# Designing a minibinder for a Cro/C1-type HTH domain protein

Lysine and arginine pose a double problem for a binder: their tips are charged, but their stems are hydrocarbon. The site considered here, on a Cro/C1-type HTH DNA-binding domain-containing protein from Rhodobacterales, mixes them with leucine, isoleucine and methionine. Where should a binder offer charge, and where a nonpolar surface?

The target: MQNDNFPNNLKLLCSYASSITRVCEQLAINRQQFHRYLNGTSRPSLSNMQAICDYFGVEEHEILMDPSGFRQLVALRKPQGPEIDPFGEYVSKLHRINPSASRDMAEYIGYYRCYYRPIEFPGKIQCSLMRLFSERGFTYLKNIENYASAKRRARRMLKYTGIAFHTGERIFVHEREQKAGQMMWTTILYPARMDQVAILTGLSLGISSATSRDIACYRVVWEALGLDIDLRATLSACGLFDHDDAVIPDDIRAATSNDGPPGESGFTGHPWQGF

The starting binder, with 64 residues: SELEEVEDILYDFLVDWEEGVQDFDEFFNLLGKYLSPEEAFELIDLYLDDDEMEEVEEAYREMQ

Modelled complex:
């Protein structure tokens, strides 16, 4: 019996999905059971087969076809996912504000050291490592913060994932904490005014990690590190520093200040003066 | 202490993971001095998402 058709065809369909975990969540199928479908050691019940086919927009007889024929069928037909939800549709429309967004972001790809002054640690500057990268025409990020506690030697690593796009006039960034997702930050940056990206500044609005879960807004600085770095060494140099620590350049320290002139009717980000 | 040793092993592994040079054999051998496999997976799950956990689980099975 040629049982390999279904697993191979399912693998092809899953290659279009964002993750196996998300597919399993949408289908309400245990991830270990779904993995058995993928490797061919188990076949779905009739109910689960119908759900899988409905999710991907194929017929039961199609997903059982010879894999080369199925691959051709899928290549001629746009694979169908779940119905478009209104929130995802809204986000897609935001990406169309600037048709050149992926091109405009290309010069920003690389690693950054990110600085800001967290309210939960008065007198400190947080320094994190962030990577902007392109995948299939969109710009994504991963941002890693390390925390040290006096009660523990182990550093606590918080990882954020997110998106970035160039609106034509500003860079919009949204990121969320990777595991639980409860710490979310939106950052708006002034674009670089020079031929090469060196320093970016702007504002970041999000939810503080303090017990109070305060809504907070900070001036932020992104220092470009280039495309190739020693990741372990660079990450080891990140952390939470006294604001006057010599490791932090003076102009960057000044740019992270959340002070403003008395009587100003708002809190604004400032373009990098090294322009 | 044993807790500090476990935290050091975990931190080194997580940094290696972000660099893409993680050594699953070394990690599980070192951690196995302190934790059962089940305890180790419960600990790692605090830091890795479900897709990353799937990769770790597969690597562990290949070691068996």
């Amino acid at each position: 019996m040629q049982n390999d058709n279904f697993p191979n065809n399912l693998k092809l369909l899953c290659s279009y999905a964002s993750s196996i975990t998300r597919v399993c969540e949408q289908l309400a199928i245990n991830r270990q059971q779904f993995h058995r479908y993928l490797n061919g050691t188990s076949r779905p019940s009739l109910s689960n087969m119908q759900a899988i086919c409905d999710y991907f927009g194929v017929e039961e007889h199609e997903i059982l076809m010879d894999p080369s024929g199925f691959r051709q069928l899928v290549a001629l037909r746009k694979p169908q996912g779940p119905e478009i939800d209104p929130f995802g549709e809204y986000v897609s429309k935001l990406h169309r504000i600037n048709p050149s967004a992926s091109r405009d972001m290309a010069e920003y790809i690389g690693y950054y050291r990110c600085y800001y002054r967290p309210i939960e640690f008065p007198g400190k500057i947080q320094c994190s490592l962030m990577r902007l990268f392109s995948e299939r025409g969109f710009t994504y990020l991963k941002n890693i913060e390390n925390y040290a506690s006096a009660k523990r030697r182990a550093r606590r690593m918080l990882k954020y994932t997110g998106i970035a796009f160039h609106t034509g006039e500003r860079i919009f960034v949204h990121e969320r904490e990777q595991k639980a997702g409860q710490m979310m930050w939106t950052t708006i940056l002034y674009p670089a005014r020079m031929d090469q990206v060196a320093i970016l500044t702007g504002l970041s609005l999000g939810i503080s990690s303090a017990t109070s879960r305060d809504i907070a807004c900070y001036r932020v600085v992104w220092e470009a590190l280039g495309l190739d770095i020693d990741l372990r060494a660079t990450l080891s140099a990140c952390g939470l520093f006294d604001h006057d620590d010599a490791v932090i350049p003076d102009d960057i320290r000044a740019a992270t200040s959340n002070d403003g002139p008395p009587g100003e009717s708002g809190f604004t980000g400032h373009p990098w003066q090294g322009f | 202490s044993e807790l500090e040793e476990v935290e050091d092993i975990l931190y080194d592994f997580l940094v290696d993971w972000e660099e893409g040079v993680q050594d699953f054999d070394e990690f599980f051998n070192l951690l196995g001095k302190y934790l059962s496999p089940e305890e180790a997976f419960e600990l790692i799950d605090l830091y890795l998402d479900d897709d990353e956990m799937e990769e770790v689980e597969e690597a562990y099975r290949e070691m068996q």

Every structure here is computed, and every binding outcome is a prediction from a modelled interface, not a measurement. Each round alters the parent sequence, meaning the best design so far. Target residues are identified as such; all others belong to the binder.

## p.Glu7Asn/p.Leu14Tyr/p.Glu18Arg/p.Asp51Gln

In helix 1, Glu18 forms salt bridges with target Lys142 and Lys159. Glu7 and Asp51 only graze the target, and Leu14 makes no lasting contact. Does this variant retain, exceed or fall short of the parent's predicted binding?

It falls far short, and no reliable pose emerges. Arginine facing two lysines plausibly turns attraction into repulsion, though the other substitutions may contribute.

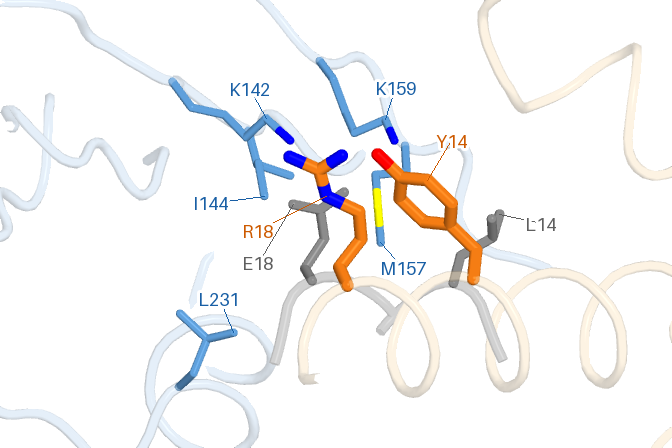
The p.Glu18Arg/p.Leu14Tyr side chains (old gray, new orange) are overlaid on the parent's pose, with target Lys142, Ile144 and Lys159 in blue. Dashes in these pictures mark polar contacts in a single prediction; the text counts only contacts that most of the models share.

## p.Glu18Met/p.Leu43Glu/p.Leu46Gly

Glu18, partner of those lysines, now becomes nonpolar. In helix 3, Leu43 has no stable contact and Leu46 brushes target Lys179. What does this do to predicted affinity?

It raises it greatly, and the variant becomes the parent sequence. In a shifted pose, Met18 nestles among target Tyr111, Leu129, Arg131, Lys142 and Ile144, while Asp8 pairs with target Arg232. Glu43 and Gly46 make little or no contact, so nonpolar packing by methionine is the likeliest explanation, although it is not tested alone.

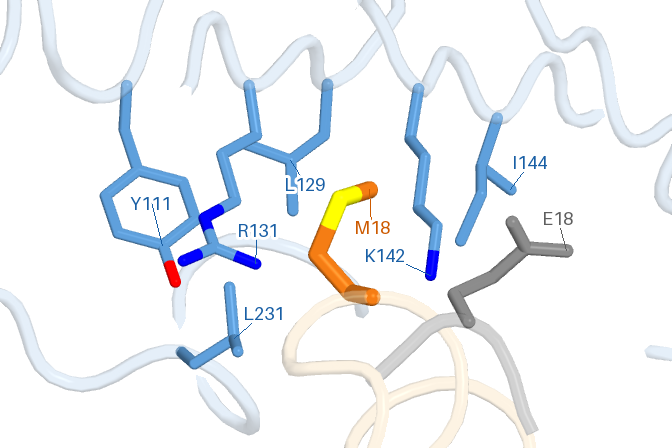
The p.Glu18Met site is shown among target Tyr111, Leu129, Arg131 and Ile144, with the old binder overlaid on the new pose.

## p.Trp17Phe/p.Glu43Gln/p.Tyr47Gln

Trp17 lies against target Lys142, Ile144, Lys159, Thr161 and Gln178. Tyr47, in helix 3, rests on target Ala154 and Met157, while Glu43 has no regular partner. Can the variant out-bind its parent in the model?

No, it falls short. Phe17 keeps most contacts but misses target Gln178, and Gln47 keeps target Met157 but loses Ala154. Shrinking one aromatic side chain and removing another probably weakens packing.

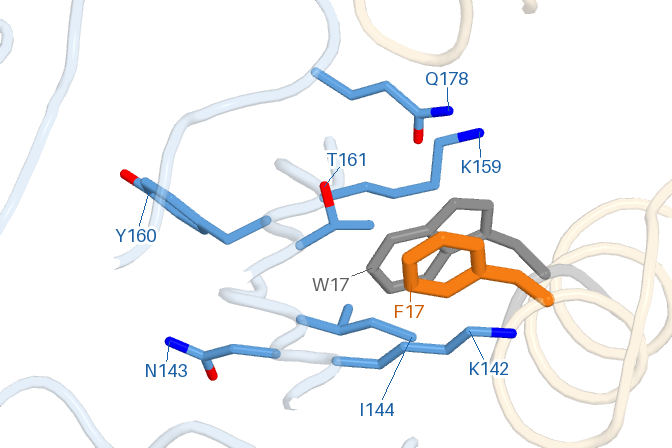
The p.Trp17Phe site is shown with target Lys142, Ile144, Lys159 and Gln178.

## p.Leu14Lys/p.Tyr47Leu

In the current pose, Leu14 touches target Ile144, Met157, Lys159 and Leu235, and Tyr47 hydrogen-bonds to the backbone of target Ala154. Does replacing both improve binding?

Yes, predicted binding goes up, and both substitutions carry forward. The binder shifts, setting Leu47 against target Ala154 and Arg155. Lys14 hydrogen-bonds to the target backbone at Met157, as Tyr11 does at Arg232 and Ser236. These bonds may offset the cost of placing Lys14 near the like-charged target Lys159.

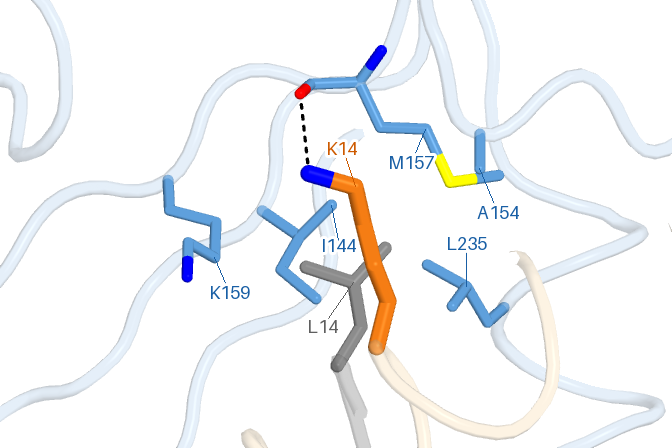
The p.Leu14Lys site is shown with target Ala154, Met157 and Lys159.

## p.Lys14Leu/p.Phe41Glu/p.Glu43Leu/p.Leu47Tyr

Lys14 and Leu47, both touching target Ala154, revert. Glu43 has a salt bridge to target Arg155 at stake, whereas Phe41 has no lasting contact. Is predicted binding retained, exceeded or reduced?

It is reduced. The pose moves again, Leu43 barely reaches target Arg155, and Tyr11 loses its bonds to the target backbone. Undoing the previous round, removing the salt bridge, or both could account for this.

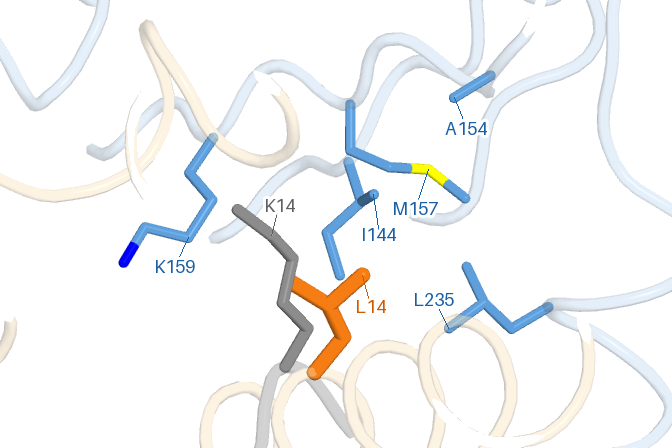
The p.Lys14Leu site is shown with target Ile144, Met157, Lys159 and Leu235.

## p.Gly46Glu/p.Glu54Leu

Gly46 makes a backbone hydrogen bond with target Lys179, and Glu54, in helix 4, has no settled partner. What happens to expected affinity?

It drops. Neither new side chain engages the target. Asp45 and Leu48 take over bonding to target Lys179, while Lys14 loses its bond to target Met157. These small exchanges do not clearly explain the drop.

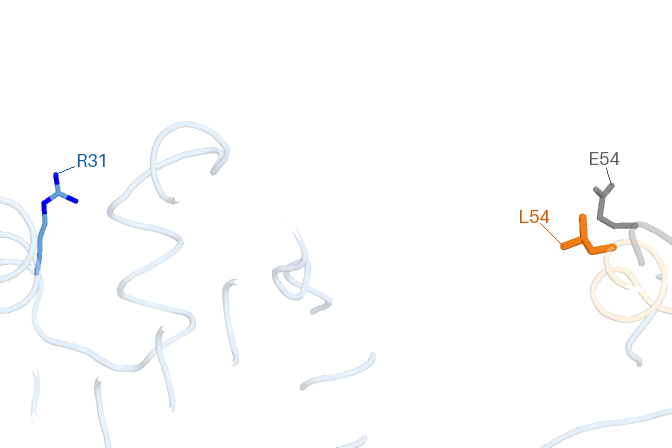
The p.Glu54Leu site is shown with target Arg31.

## p.Lys14Leu/p.Glu19Lys/p.Ser36Glu/p.Pro37Asp

Lys14 bonds to target Met157 but sits near target Lys159. Glu19 touches target Arg131 and Leu231, and loop residues Ser36 and Pro37 have no stable contacts. Can this variant out-bind the parent sequence?

Yes, it is predicted to, and it becomes the new parent. Leu14 fits against target Ile144, Lys159 and Leu235, Lys19 keeps the old contacts, and the loop stays unengaged. Leu3 and Leu10 also gain packing. Relieving repulsion at position 14 may help, but the same reversion features in a setback in round 5, so context, perhaps keeping Glu43 and Leu47, seems to matter.

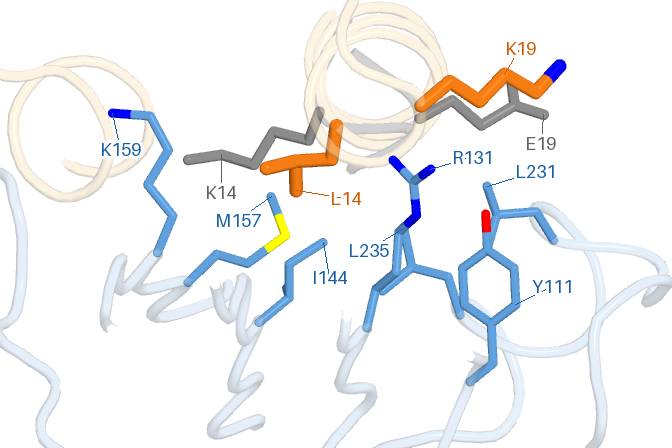
The p.Lys14Leu/p.Glu19Lys sites are shown with target Arg131, Ile144, Lys159, Leu231 and Leu235.

## p.Asp8Glu/p.Trp17Asp

Asp8 pairs with target Arg232, and Trp17 covers target Lys142, Ile144, Lys159 and Thr161. Do these two acidic replacements improve binding?

No, predicted binding is far worse, with no dependable pose. Glu8 preserves the charge, so suspicion falls on Asp17. Despite the nearby lysines, this patch probably needs a broad ring more than a small acid.

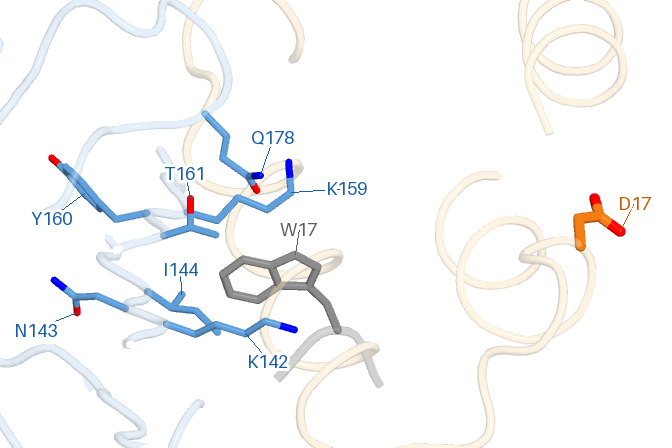
The p.Trp17Asp substitution is overlaid on the parent's pose beside target Lys142, Ile144, Lys159 and Thr161.

## p.Glu7Gln/p.Trp17His/p.Met18Asp/p.Glu43Val

Trp17 and Met18 both lean on target Lys142 and Ile144, while Glu7 and Glu43 both touch target Arg155. Does the variant match, exceed or trail its parent in predicted binding?

It trails by a wide margin and cannot be placed with confidence. Smaller, more polar residues at 17 and 18 probably strip away central packing, and losing two acids near an arginine may add to the cost.

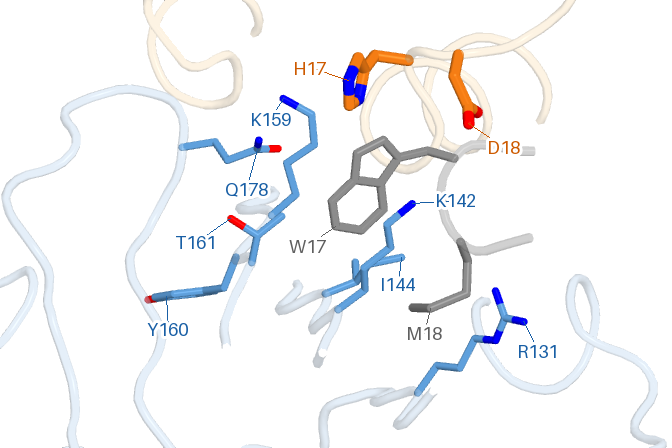
The p.Met18Asp/p.Trp17His substitutions are overlaid on the parent's pose beside target Arg131, Lys142, Ile144 and Lys159.

## p.Asp8Phe/p.Tyr11Glu/p.Phe13Glu/p.Leu47Phe

Tyr11 hydrogen-bonds to target Asn146 and Arg155 and lies against target Met157, Leu235 and Arg232, the partner of Asp8. Phe13 and Leu47 both contact target Lys159. How does predicted affinity respond?

It falls sharply, leaving the pose uncertain. A salt bridge, hydrogen bonds and aromatic packing are all at risk together, so no single substitution can be blamed.

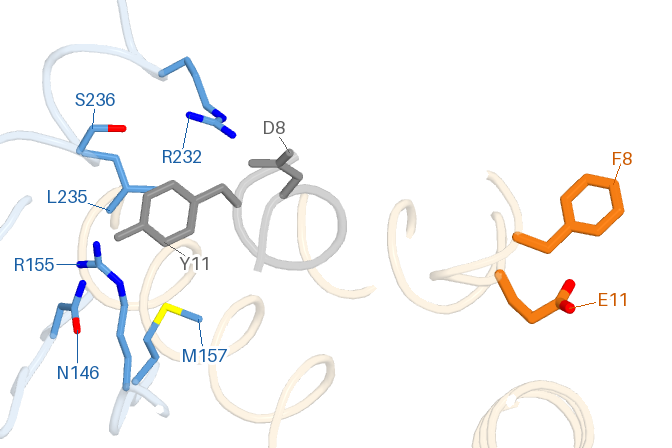
The p.Tyr11Glu/p.Asp8Phe substitutions are overlaid on the parent's pose beside target Asn146, Arg155, Arg232 and Leu235.

## p.Asp8Gly/p.Met18Asp

Asp8 holds target Arg232, and Met18 fills the patch around target Tyr111, Leu129 and Ile144. Can this variant beat the parent sequence?

No, it is predicted to bind far more weakly, and no trustworthy pose results. The parallel with the original Glu18 suggests that an acid suits this patch less than methionine does. However, Gly8 also removes a charge partner and may loosen helix 1.

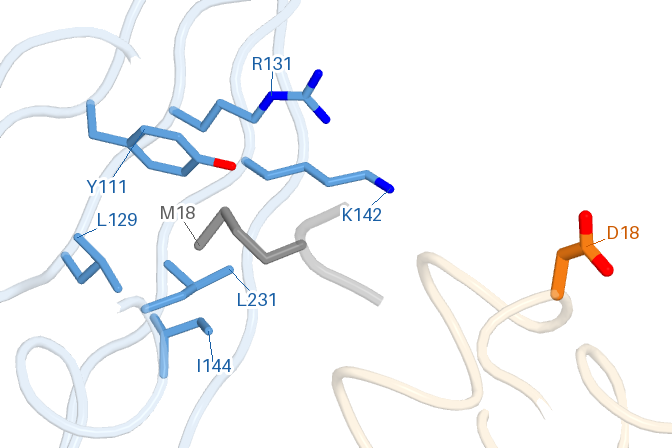
The p.Met18Asp substitution is overlaid on the parent's pose beside target Tyr111, Leu129, Ile144 and Leu231.

## p.Leu3Met/p.Glu39Asp/p.Leu48Lys

Leu3 rests on target Arg153 and Ala154, and Glu39 forms a salt bridge with that arginine. Loop residue Leu48 skims target Lys159 and Lys179. Do these substitutions strengthen binding?

No, modelled binding is much weaker, and the pose is unresolved. Lys48 may repel the target lysines, and the shorter Asp39 may miss its partner, but neither idea is tested separately.

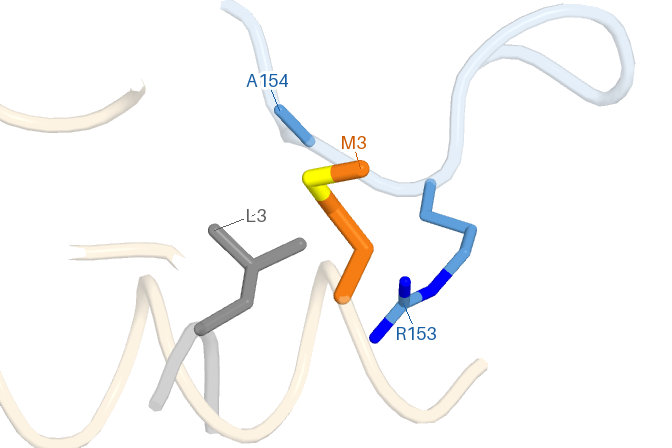
The p.Leu3Met substitution is overlaid on the parent's pose beside target Arg153 and Ala154.

## p.Leu14Met/p.Glu52Gln

Leu14 sits against target Ile144, Lys159 and Leu235, while Glu52 reaches from helix 4 to pair with that lysine. Does predicted binding hold, rise or fall?

It falls steeply. Gln52 loses the salt bridge, and Met14 trades target Leu235 for Met157. Leu3 and Leu10 lose packing, although Glu7 gains a bridge to target Arg156. Either the missing charge or disturbed helix 1 packing could be responsible.

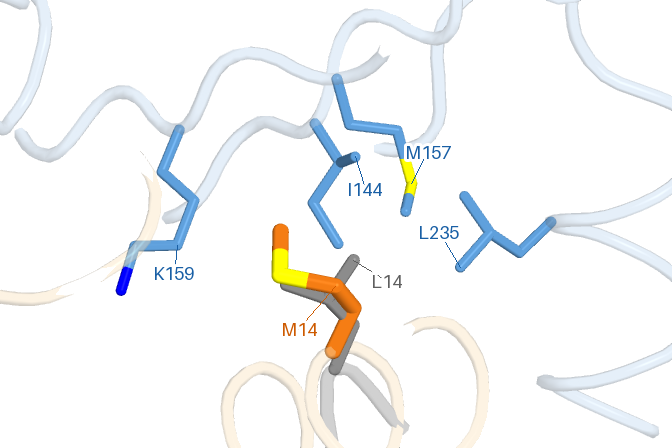
The p.Leu14Met site is shown with target Ile144, Met157, Lys159 and Leu235, with the old binder overlaid on the new pose.

## p.Leu48Glu/p.Glu52Met

Here an acid leaves position 52, where it pairs with target Lys159, and appears at position 48, which only brushes that lysine. What does this do to computed affinity?

It lowers it greatly, with no convincing pose. Glu48 apparently cannot stand in for Glu52, though it might also do harm of its own.

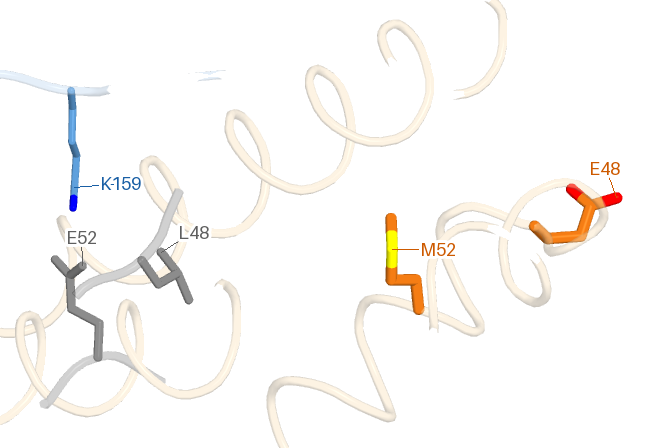
The p.Glu52Met/p.Leu48Glu substitutions are overlaid on the parent's pose beside target Lys159.

## p.Tyr11Arg/p.Glu43Leu

Tyr11 and Glu43 both contact target Arg155 and Met157, and the tyrosine also meets target Arg232. Can the variant out-bind its parent?

No, its predicted binding is far poorer and its placement unreliable. Adding a cation between arginines while withdrawing a nearby acid probably creates repulsion, besides sacrificing the ring's packing.

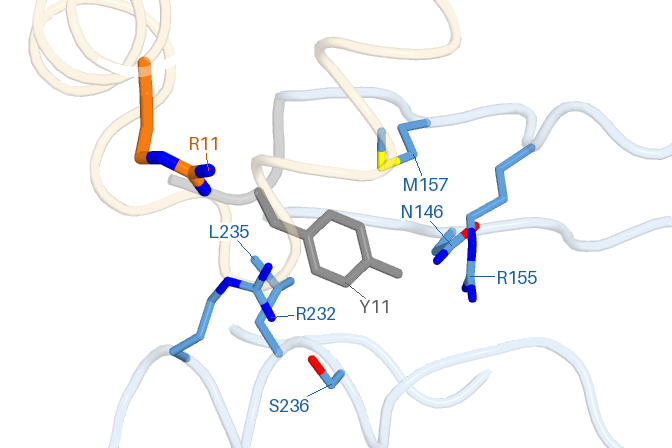
The p.Tyr11Arg substitution is overlaid on the parent's pose beside target Asn146, Arg155, Met157 and Arg232.

## p.Ser1Glu/p.Leu47Asp/p.Asp49Gln/p.Glu52Asp

Leu47 lies along the target strand at Met157, Leu158 and Lys159, and Glu52 pairs with that lysine. Ser1 and Asp49 make only glancing contacts. Does binding improve?

No, it is predicted to be far worse, and the model settles on no clear pose. Asp47 probably cannot replace leucine's packing, and Asp52 may be too short for the salt bridge.

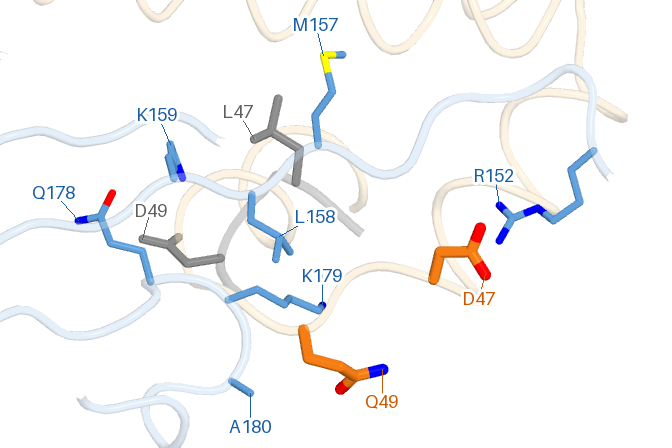
The p.Leu47Asp/p.Asp49Gln substitutions are overlaid on the parent's pose beside target Met157, Leu158, Lys159 and Lys179.

## What this target wants from a binder

The best design comes from round 7 and is predicted to bind far better than the start, with a confidently modelled interface. It carries p.Glu18Met/p.Glu19Lys/p.Ser36Glu/p.Pro37Asp/p.Leu43Glu/p.Leu46Gly/p.Tyr47Leu.

Its sequence: SELEEVEDILYDFLVDWMKGVQDFDEFFNLLGKYLEDEEAFEEIDGLLDDDEMEEVEEAYREMQ

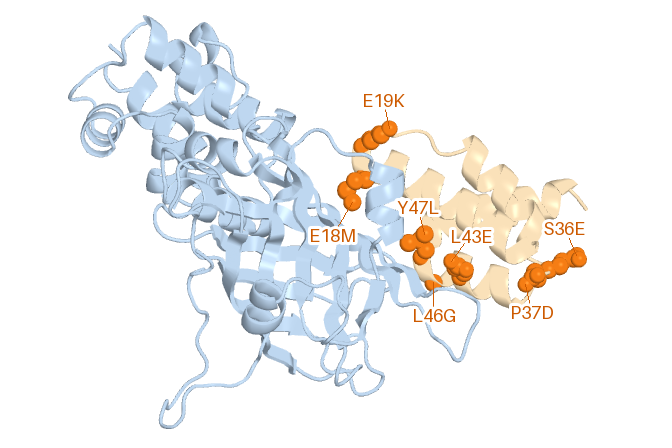
The whole final complex shows the target in pale blue and the binder in pale orange, with side chains that differ from the start as orange spheres.

The predictions favor a nonpolar face on helix 1: methionine at 18 against target Tyr111 and Leu129, tryptophan at 17 across target Ile144 and the neighboring lysines, and tyrosine at 11 for both packing and hydrogen bonds. Leucines at 14 and, in helix 3, at 47 complete the patch, although the preference at 14 depends on context.

Around this center they favor acids: Asp8 and Asp12 for target Arg232, Glu39 for target Arg153, Glu42 for target Arg152, Glu43 beside target Arg155, Asp45 for target Lys179 and Glu52 for target Lys159.

Because substitutions always come in groups, each preference remains an inference. Taken together, the predictions argue against charged residues at 11, 17, 18 and 47, even acids that seem to complement this basic site, and against removing or shortening the acids that pair with it.